Biochemist: The target is an SRPBCC family protein from Nocardiaceae.

Target sequence: MTVVKVQRSIDAPIEVVFDAYTDHAALALVPGIVSAAVVRPGDTEPNGLGAIREVNAGVTWFREEITAFDRPVLMEYRIRRSRPPLQHRLGRVEFESTSPDTTLITWTSEFDSSVRGIGFVFGPASKIIASAGFSWILKCLDDRIGS

Starting minibinder sequence: QPFDRDERRLLRRALLRIEDGGTVVSVTQTPNELTFTFFNKNNQITITIIDDPDAARALRRRRRRRR

Structural biologist: The structures and outcomes we discuss all come from computational prediction, with no binding measured.

Biochemist: What happens when binder Arg13 goes to Ala and Ile45 to Val?

Structural biologist: The pair is predicted to be tolerated, and the starting design remains the current lead. Position 13, in the first helix, has no lasting target contact either way. In the third strand, Val45 rests against target Arg8 as isoleucine does, so the extra carbon seems dispensable.

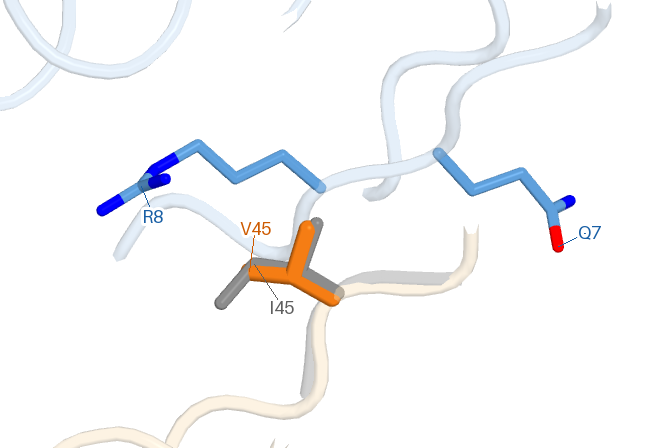
Ile45 to Val near target Gln7 and Arg8, with the old side chain gray, the new one orange and target residues blue. Each close-up shows one of several predicted models, with close polar atoms joined by dashes; the text counts only contacts that most of the models share.

Biochemist: And Phe3 to Asn with Asp54 to Ser?

Structural biologist: Predicted binding is about the same, so neither is kept. Both lie in loops, and position 54 stays off the target. Binder Phe3 and Pro2 lose their contacts with target Lys127, but binder Glu7 gains a salt bridge to it, perhaps compensating.

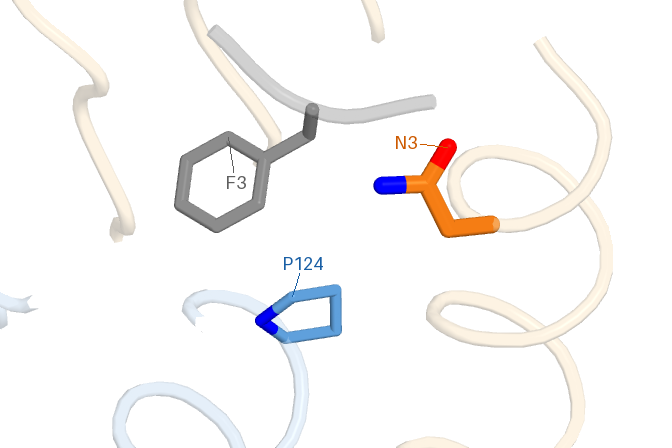
Phe3 to Asn near target Pro124, with the old binder overlaid on the new pose.

Biochemist: How about Ala14 to Gly with Ile45 to Met?

Structural biologist: The modelled interface deteriorates sharply, and both are dropped. No reliable pose emerges, so contacts cannot explain it. Ala14 makes no stable target contact, but glycine could loosen its helix. Flexible methionine may also suit the strand beside target Arg8 less well than branched isoleucine.

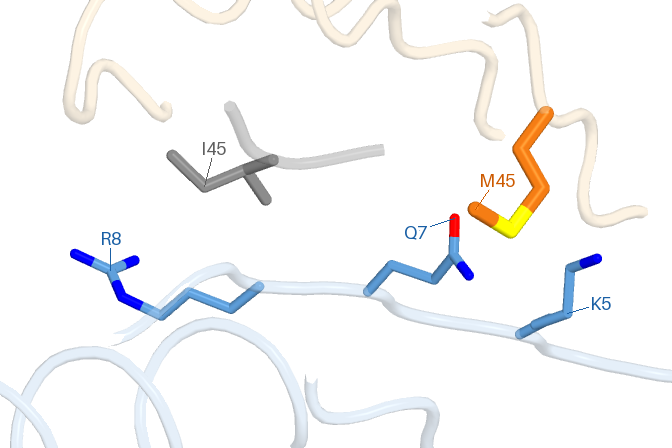
Ile45 to Met near target Lys5, Gln7 and Arg8, with the variant overlaid on the earlier pose.

Biochemist: What about Asn43 to His with Pro53 to Asp?

Structural biologist: This variant performs on a par with the current lead in silico and is not adopted. In the third strand, Asn43 only grazes the target, whereas histidine hydrogen-bonds to the backbone of target Ser9 and leans on target Asp11. In the loop after that strand, Asp53 turns a glancing contact with target Met1 into a backbone hydrogen bond. The added contacts bring no net gain.

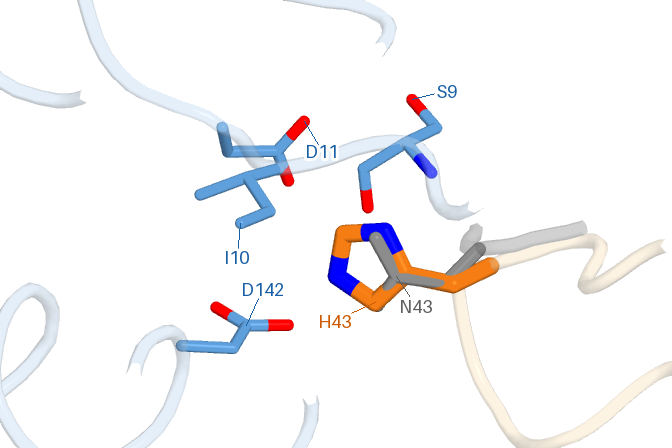
Asn43 to His beside target Ser9, Ile10, Asp11 and Asp142.

Biochemist: What does Leu15 to Thr do alone?

Structural biologist: It is predicted to weaken binding greatly and is discarded. Leu15, in the first helix, only brushes target Ser131, Ala132 and Ser135, yet with threonine no dependable pose is found. Threonine is more polar and a poorer helix former, so leucine may support the binder's own fold.

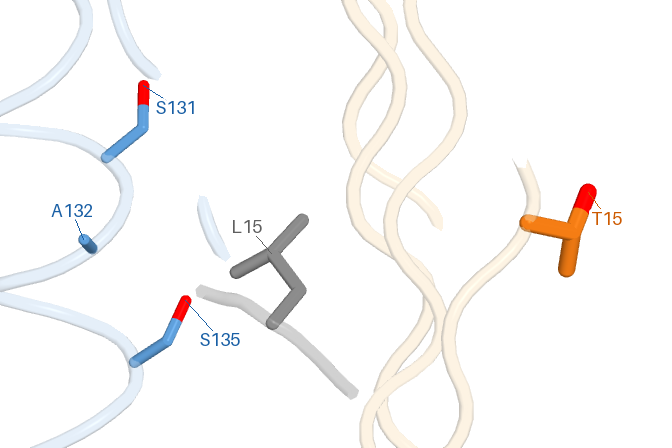
Leu15 to Thr near target Ser131, Ala132 and Ser135, with the variant overlaid on the earlier pose.

Biochemist: And Ile18 to Ala together with Ile45 to Val?

Structural biologist: The modelled interface improves, and this becomes the current lead. Binder Ile18 lies against Ala132, Ser135, Trp136 and Lys139 of a target helix. Alanine keeps contact with Ala132 and Trp136, while binder Leu10 and Leu15 settle onto target Ile128 and Ser131. Val45 still meets target Arg8. A smaller residue at 18 may let the helices fit together better, although that mutation is not tested alone.

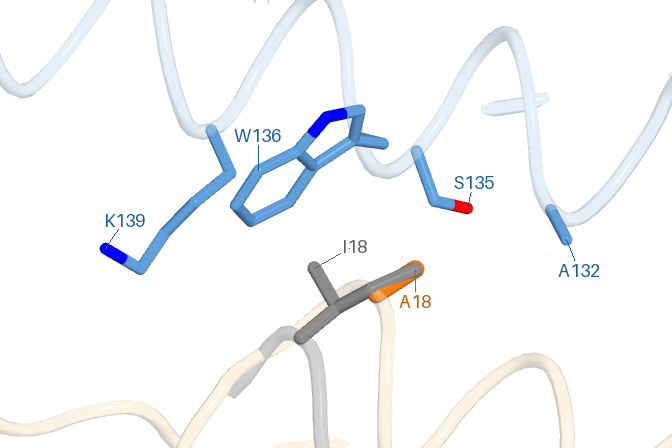
Ile18 to Ala facing target Ala132, Ser135, Trp136 and Lys139.

Biochemist: What about Asn43 to His by itself on this background?

Structural biologist: It is predicted to strengthen binding substantially, and joins Ala18 and Val45 in the current lead. Here Asn43 hydrogen-bonds to target Asp142 and the backbone of target Ser9. Histidine instead lies against target Ser9 and Asp11 and hydrogen-bonds to the latter, while binder Lys41 gains contact with target Asp142. The ring plausibly offers both a broad surface and a donor for the carboxylate. Earlier, Asp53 or the different background may have masked the benefit.

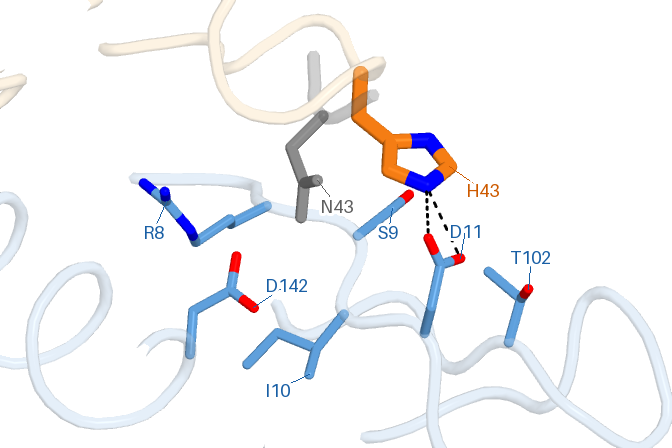
Asn43 to His among target Arg8, Ser9, Ile10, Asp11, Thr102 and Asp142.

Biochemist: How does Gln29 to Lys with Pro53 to Asp fare?

Structural biologist: It underperforms badly in silico, so neither stays. Position 29, in the first strand, remains off the target. Asp53 again bonds to the backbone of target Met1, but binder Ala18, Lys41 and His43 each lose some packing. Removing proline might loosen the loop, though Lys29 could also be responsible.

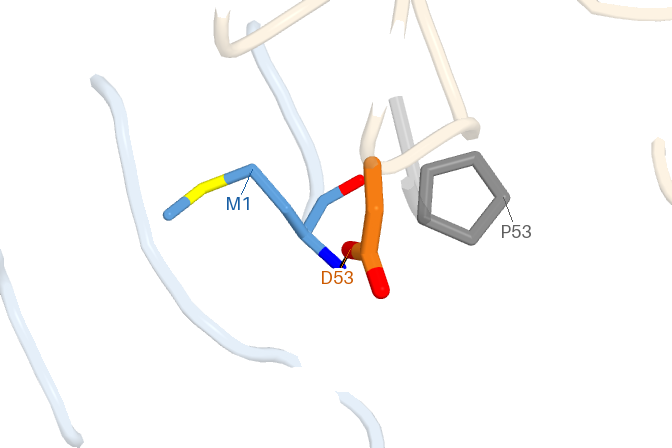
Pro53 to Asp beside target Met1, with the old binder overlaid on the new pose.

Biochemist: And Asp52 to Asn with Ala56 to Val?

Structural biologist: The modelled interface holds level, and the current lead stands. Position 52 pairs with target Met1 through the backbone, which asparagine does equally well. Val56, in the second helix, newly reaches that methionine without evident benefit.

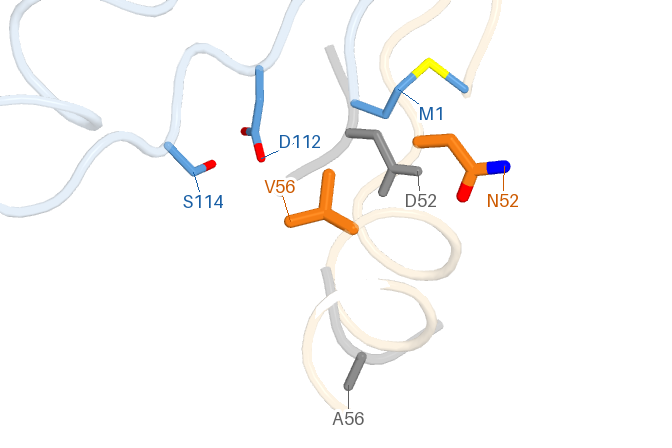
Ala56 to Val and Asp52 to Asn near target Met1, Asp112 and Ser114, with the old binder overlaid on the new pose.

Biochemist: Suppose Ala56 to Val comes with Thr46 to Ile?

Structural biologist: That is predicted to be tolerated, but is not carried forward. Both threonine and isoleucine suit a strand, and position 46 keeps its backbone pairing with target Gln7. This time Val56 makes no lasting target contact.

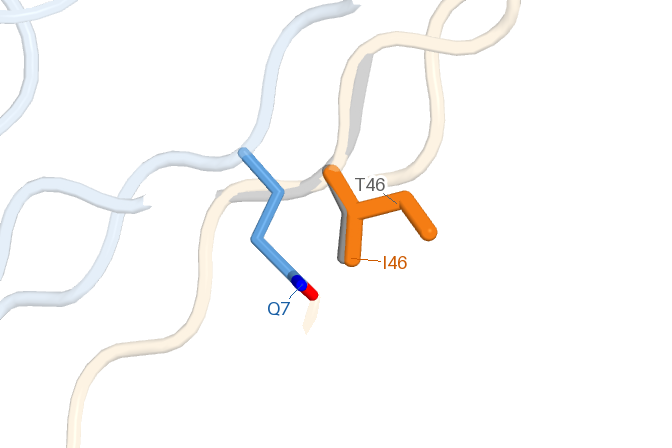
Thr46 to Ile beside target Gln7.

Biochemist: What of Leu10 to Phe with Leu15 to Phe?

Structural biologist: Together they are predicted to be highly damaging and are rejected. Phe10 still contacts target Ile128, and Phe15 adds target Ser135 to leucine's partners, Ser131 and Ala132. However, binder Ala18 loses target Ala132 and Ser135. The bulky rings may prop the helices apart.

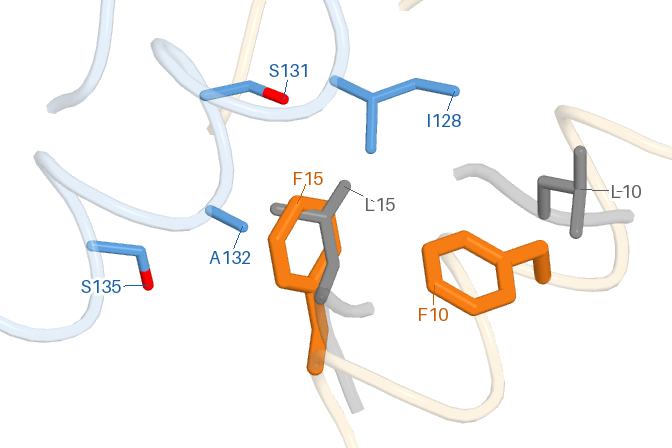
Leu15 to Phe and Leu10 to Phe facing target Ile128, Ser131, Ala132 and Ser135.

Biochemist: And Thr35 to Val?

Structural biologist: Predicted binding hardly changes, so threonine stays. The two residues are similarly shaped, and neither engages the target from this site in the second strand.

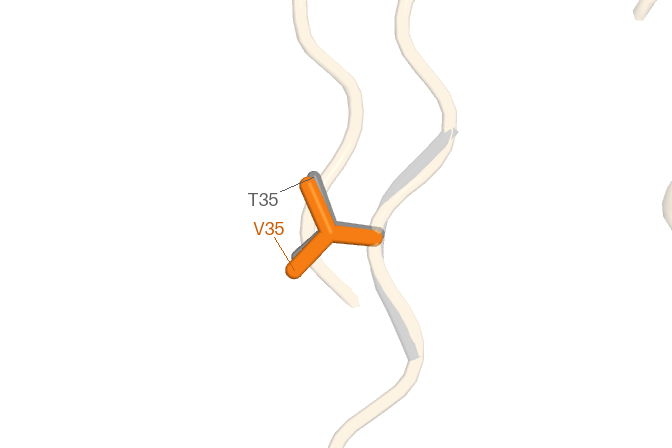
Thr35 to Val, with no target residue close enough to draw.

Biochemist: What does Asp20 to Pro do?

Structural biologist: The modelled interface deteriorates markedly, and aspartate is retained. In the loop after the first helix, Asp20 only skims target Trp136 and Lys139, while proline presses against both. Yet binder Leu10 loses target Ile128, and binder Lys41 loses target Asp142 and its salt bridge to target Asp143. Proline's constrained backbone may shift the binder, and a negative charge near the target lysine is also gone.

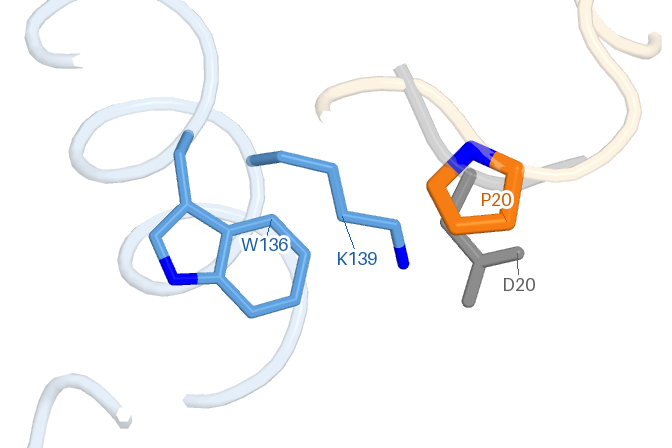
Asp20 to Pro beside target Trp136 and Lys139.

Biochemist: How about Ile50 to Val with Ala56 to Val?

Structural biologist: The variant roughly matches the current lead in silico and does not replace it. In the third strand, Val50 loses side-chain contact with target Val3 but keeps the backbone pairing, which seems to matter more. Val56 just grazes target Met1.

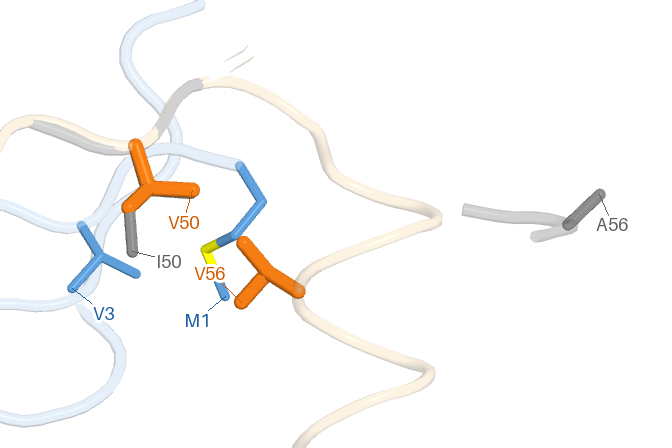
Ile50 to Val and Ala56 to Val near target Met1 and Val3.

Biochemist: And Thr46 to Ile with Leu59 to Phe?

Structural biologist: These are predicted to be neutral and are left out. Ile46 preserves the backbone pairing with target Gln7. Phe59 reaches target Met1 from the second helix, unlike leucine, but covering that terminal residue again appears to add little.

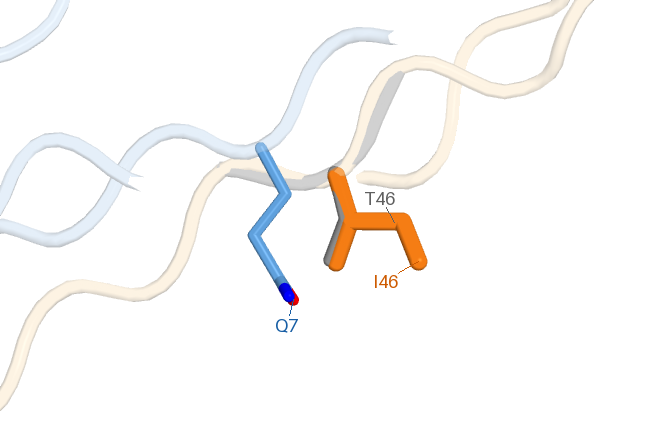
Thr46 to Ile next to target Gln7.

Biochemist: What happens with Ala18 to Gln and Lys41 to Arg?

Structural biologist: Binding is predicted to weaken considerably, so both are dropped. Gln18 hydrogen-bonds to target Ser135 and the backbone of target Ala132 and Trp136, but binder Leu11 and Leu15 lose packing on that helix. In its loop, Arg41 keeps its charge yet loses lysine's contacts with target Asp142 and Asp143. Either crowding at 18 or the lost salt bridge could explain it.

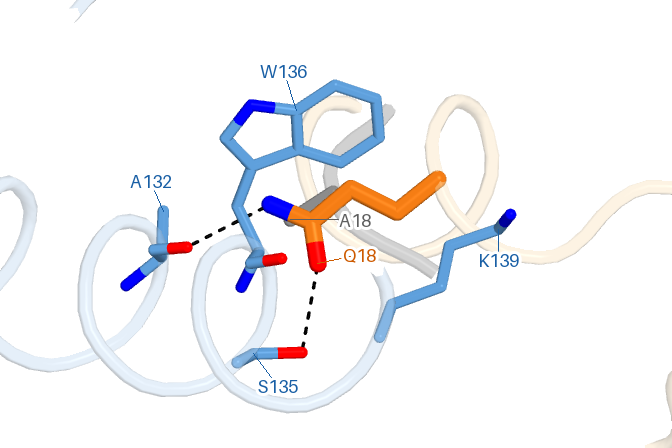
Ala18 to Gln facing target Ala132, Ser135, Trp136 and Lys139.

Biochemist: And Leu10 to Val with Val45 to Thr?

Structural biologist: The pair underperforms by a wide margin in silico and is set aside. Val10 still touches target Ile128, though valine is less suited to a helix. Thr45 trades nonpolar contact with target Arg8 for a hydrogen bond, and nearby binder Lys41 loses both its target aspartates. That hydroxyl may be a poor substitute for a methyl group.

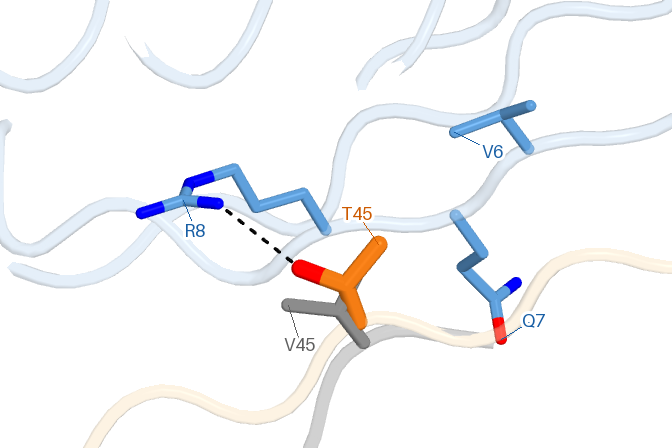
Val45 to Thr beside target Val6, Gln7 and Arg8.

Biochemist: What about Glu7 to Gln with Ala18 to Leu?

Structural biologist: They are predicted to be strongly damaging, and neither is kept. In the first helix, neutral Gln7 gives up the salt bridge to target Lys127. Leu18 still meets target Ala132 and Trp136, but binder Leu15 loses target Ser131. This fits a preference for a small residue at 18, although the lost charge may contribute.

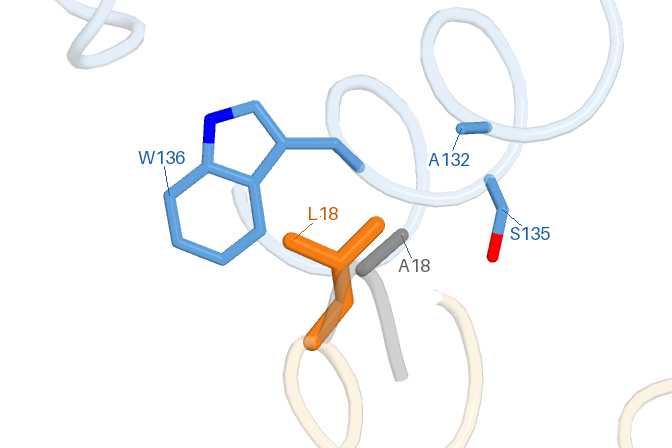
Ala18 to Leu facing target Ala132, Ser135 and Trp136.

Biochemist: And Asn40 to Ser with Ile49 to Leu?

Structural biologist: The modelled interface deteriorates severely, leaving the current lead in place. In the second strand, Ser40 hydrogen-bonds to target Arg8, which asparagine only brushes. In the third, Leu49 keeps target Val4 and Lys127 but loses target Ser131, and binder Ile50 slips off target Val3. Isoleucine's shape may better bridge the target's strand and helix, but the mutations cannot be separated.

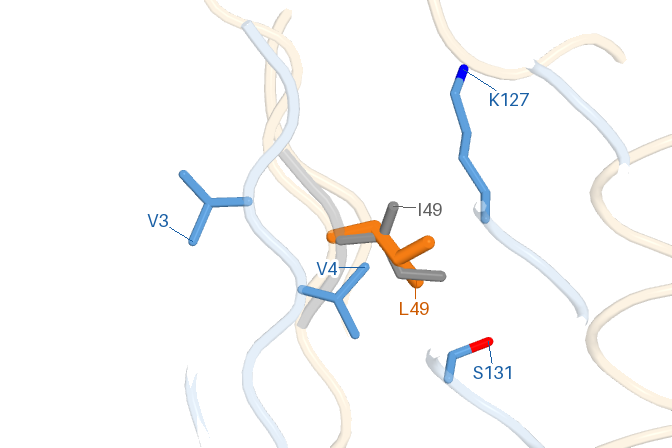
Ile49 to Leu among target Val3, Val4, Lys127 and Ser131.

Biochemist: Which design is best overall?

Structural biologist: The one carrying Ile18 to Ala, Asn43 to His and Ile45 to Val. It far outperforms the starting design in silico, with a confidently predicted interface.

Final sequence: QPFDRDERRLLRRALLRAEDGGTVVSVTQTPNELTFTFFNKNHQVTITIIDDPDAARALRRRRRRRR

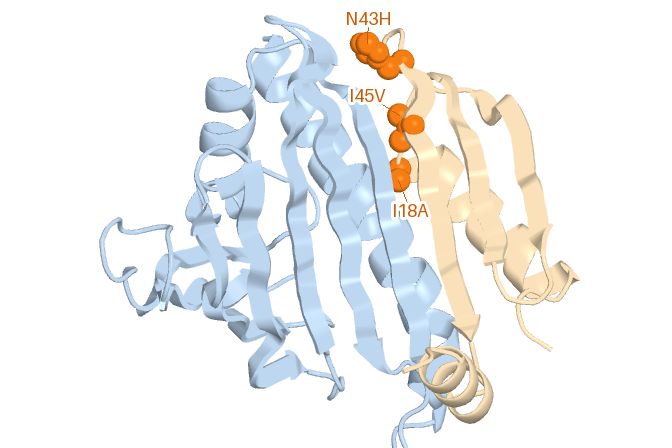
The final complex, with the target pale blue, the binder pale orange and side chains that differ from the start as orange spheres.

Biochemist: So what does this target want from a binder?

Structural biologist: The predictions favor a strand paired with the target's first strand through the backbone of binder positions 46, 48, 50 and 52, with some latitude in side chains at 46, 50 and 52. Between these, they favor branched, nonpolar residues: Val45 on target Arg8, Ile47 on target Val6 and Ile49 on target Val4. Histidine at 43, against target Ser9 and Asp11, is the best-supported gain.

Against the target helix, they favor leucines at binder positions 10, 11 and 15 and a small residue at 18. Complementary charges surround this core, with binder Glu7 and Asp51 meeting target Lys127, binder Glu19 meeting target Arg8, and binder Lys41 meeting target Asp143.

They argue against threonine at 15 and proline at 20. Less certainly, since these come in paired mutations, they disfavor glycine or extra bulk in the first helix, methionine or threonine at 45, and leucine at 49. Extra contacts with target Met1 bring no predicted gain, and a new hydrogen bond is best avoided if it costs the surrounding fit.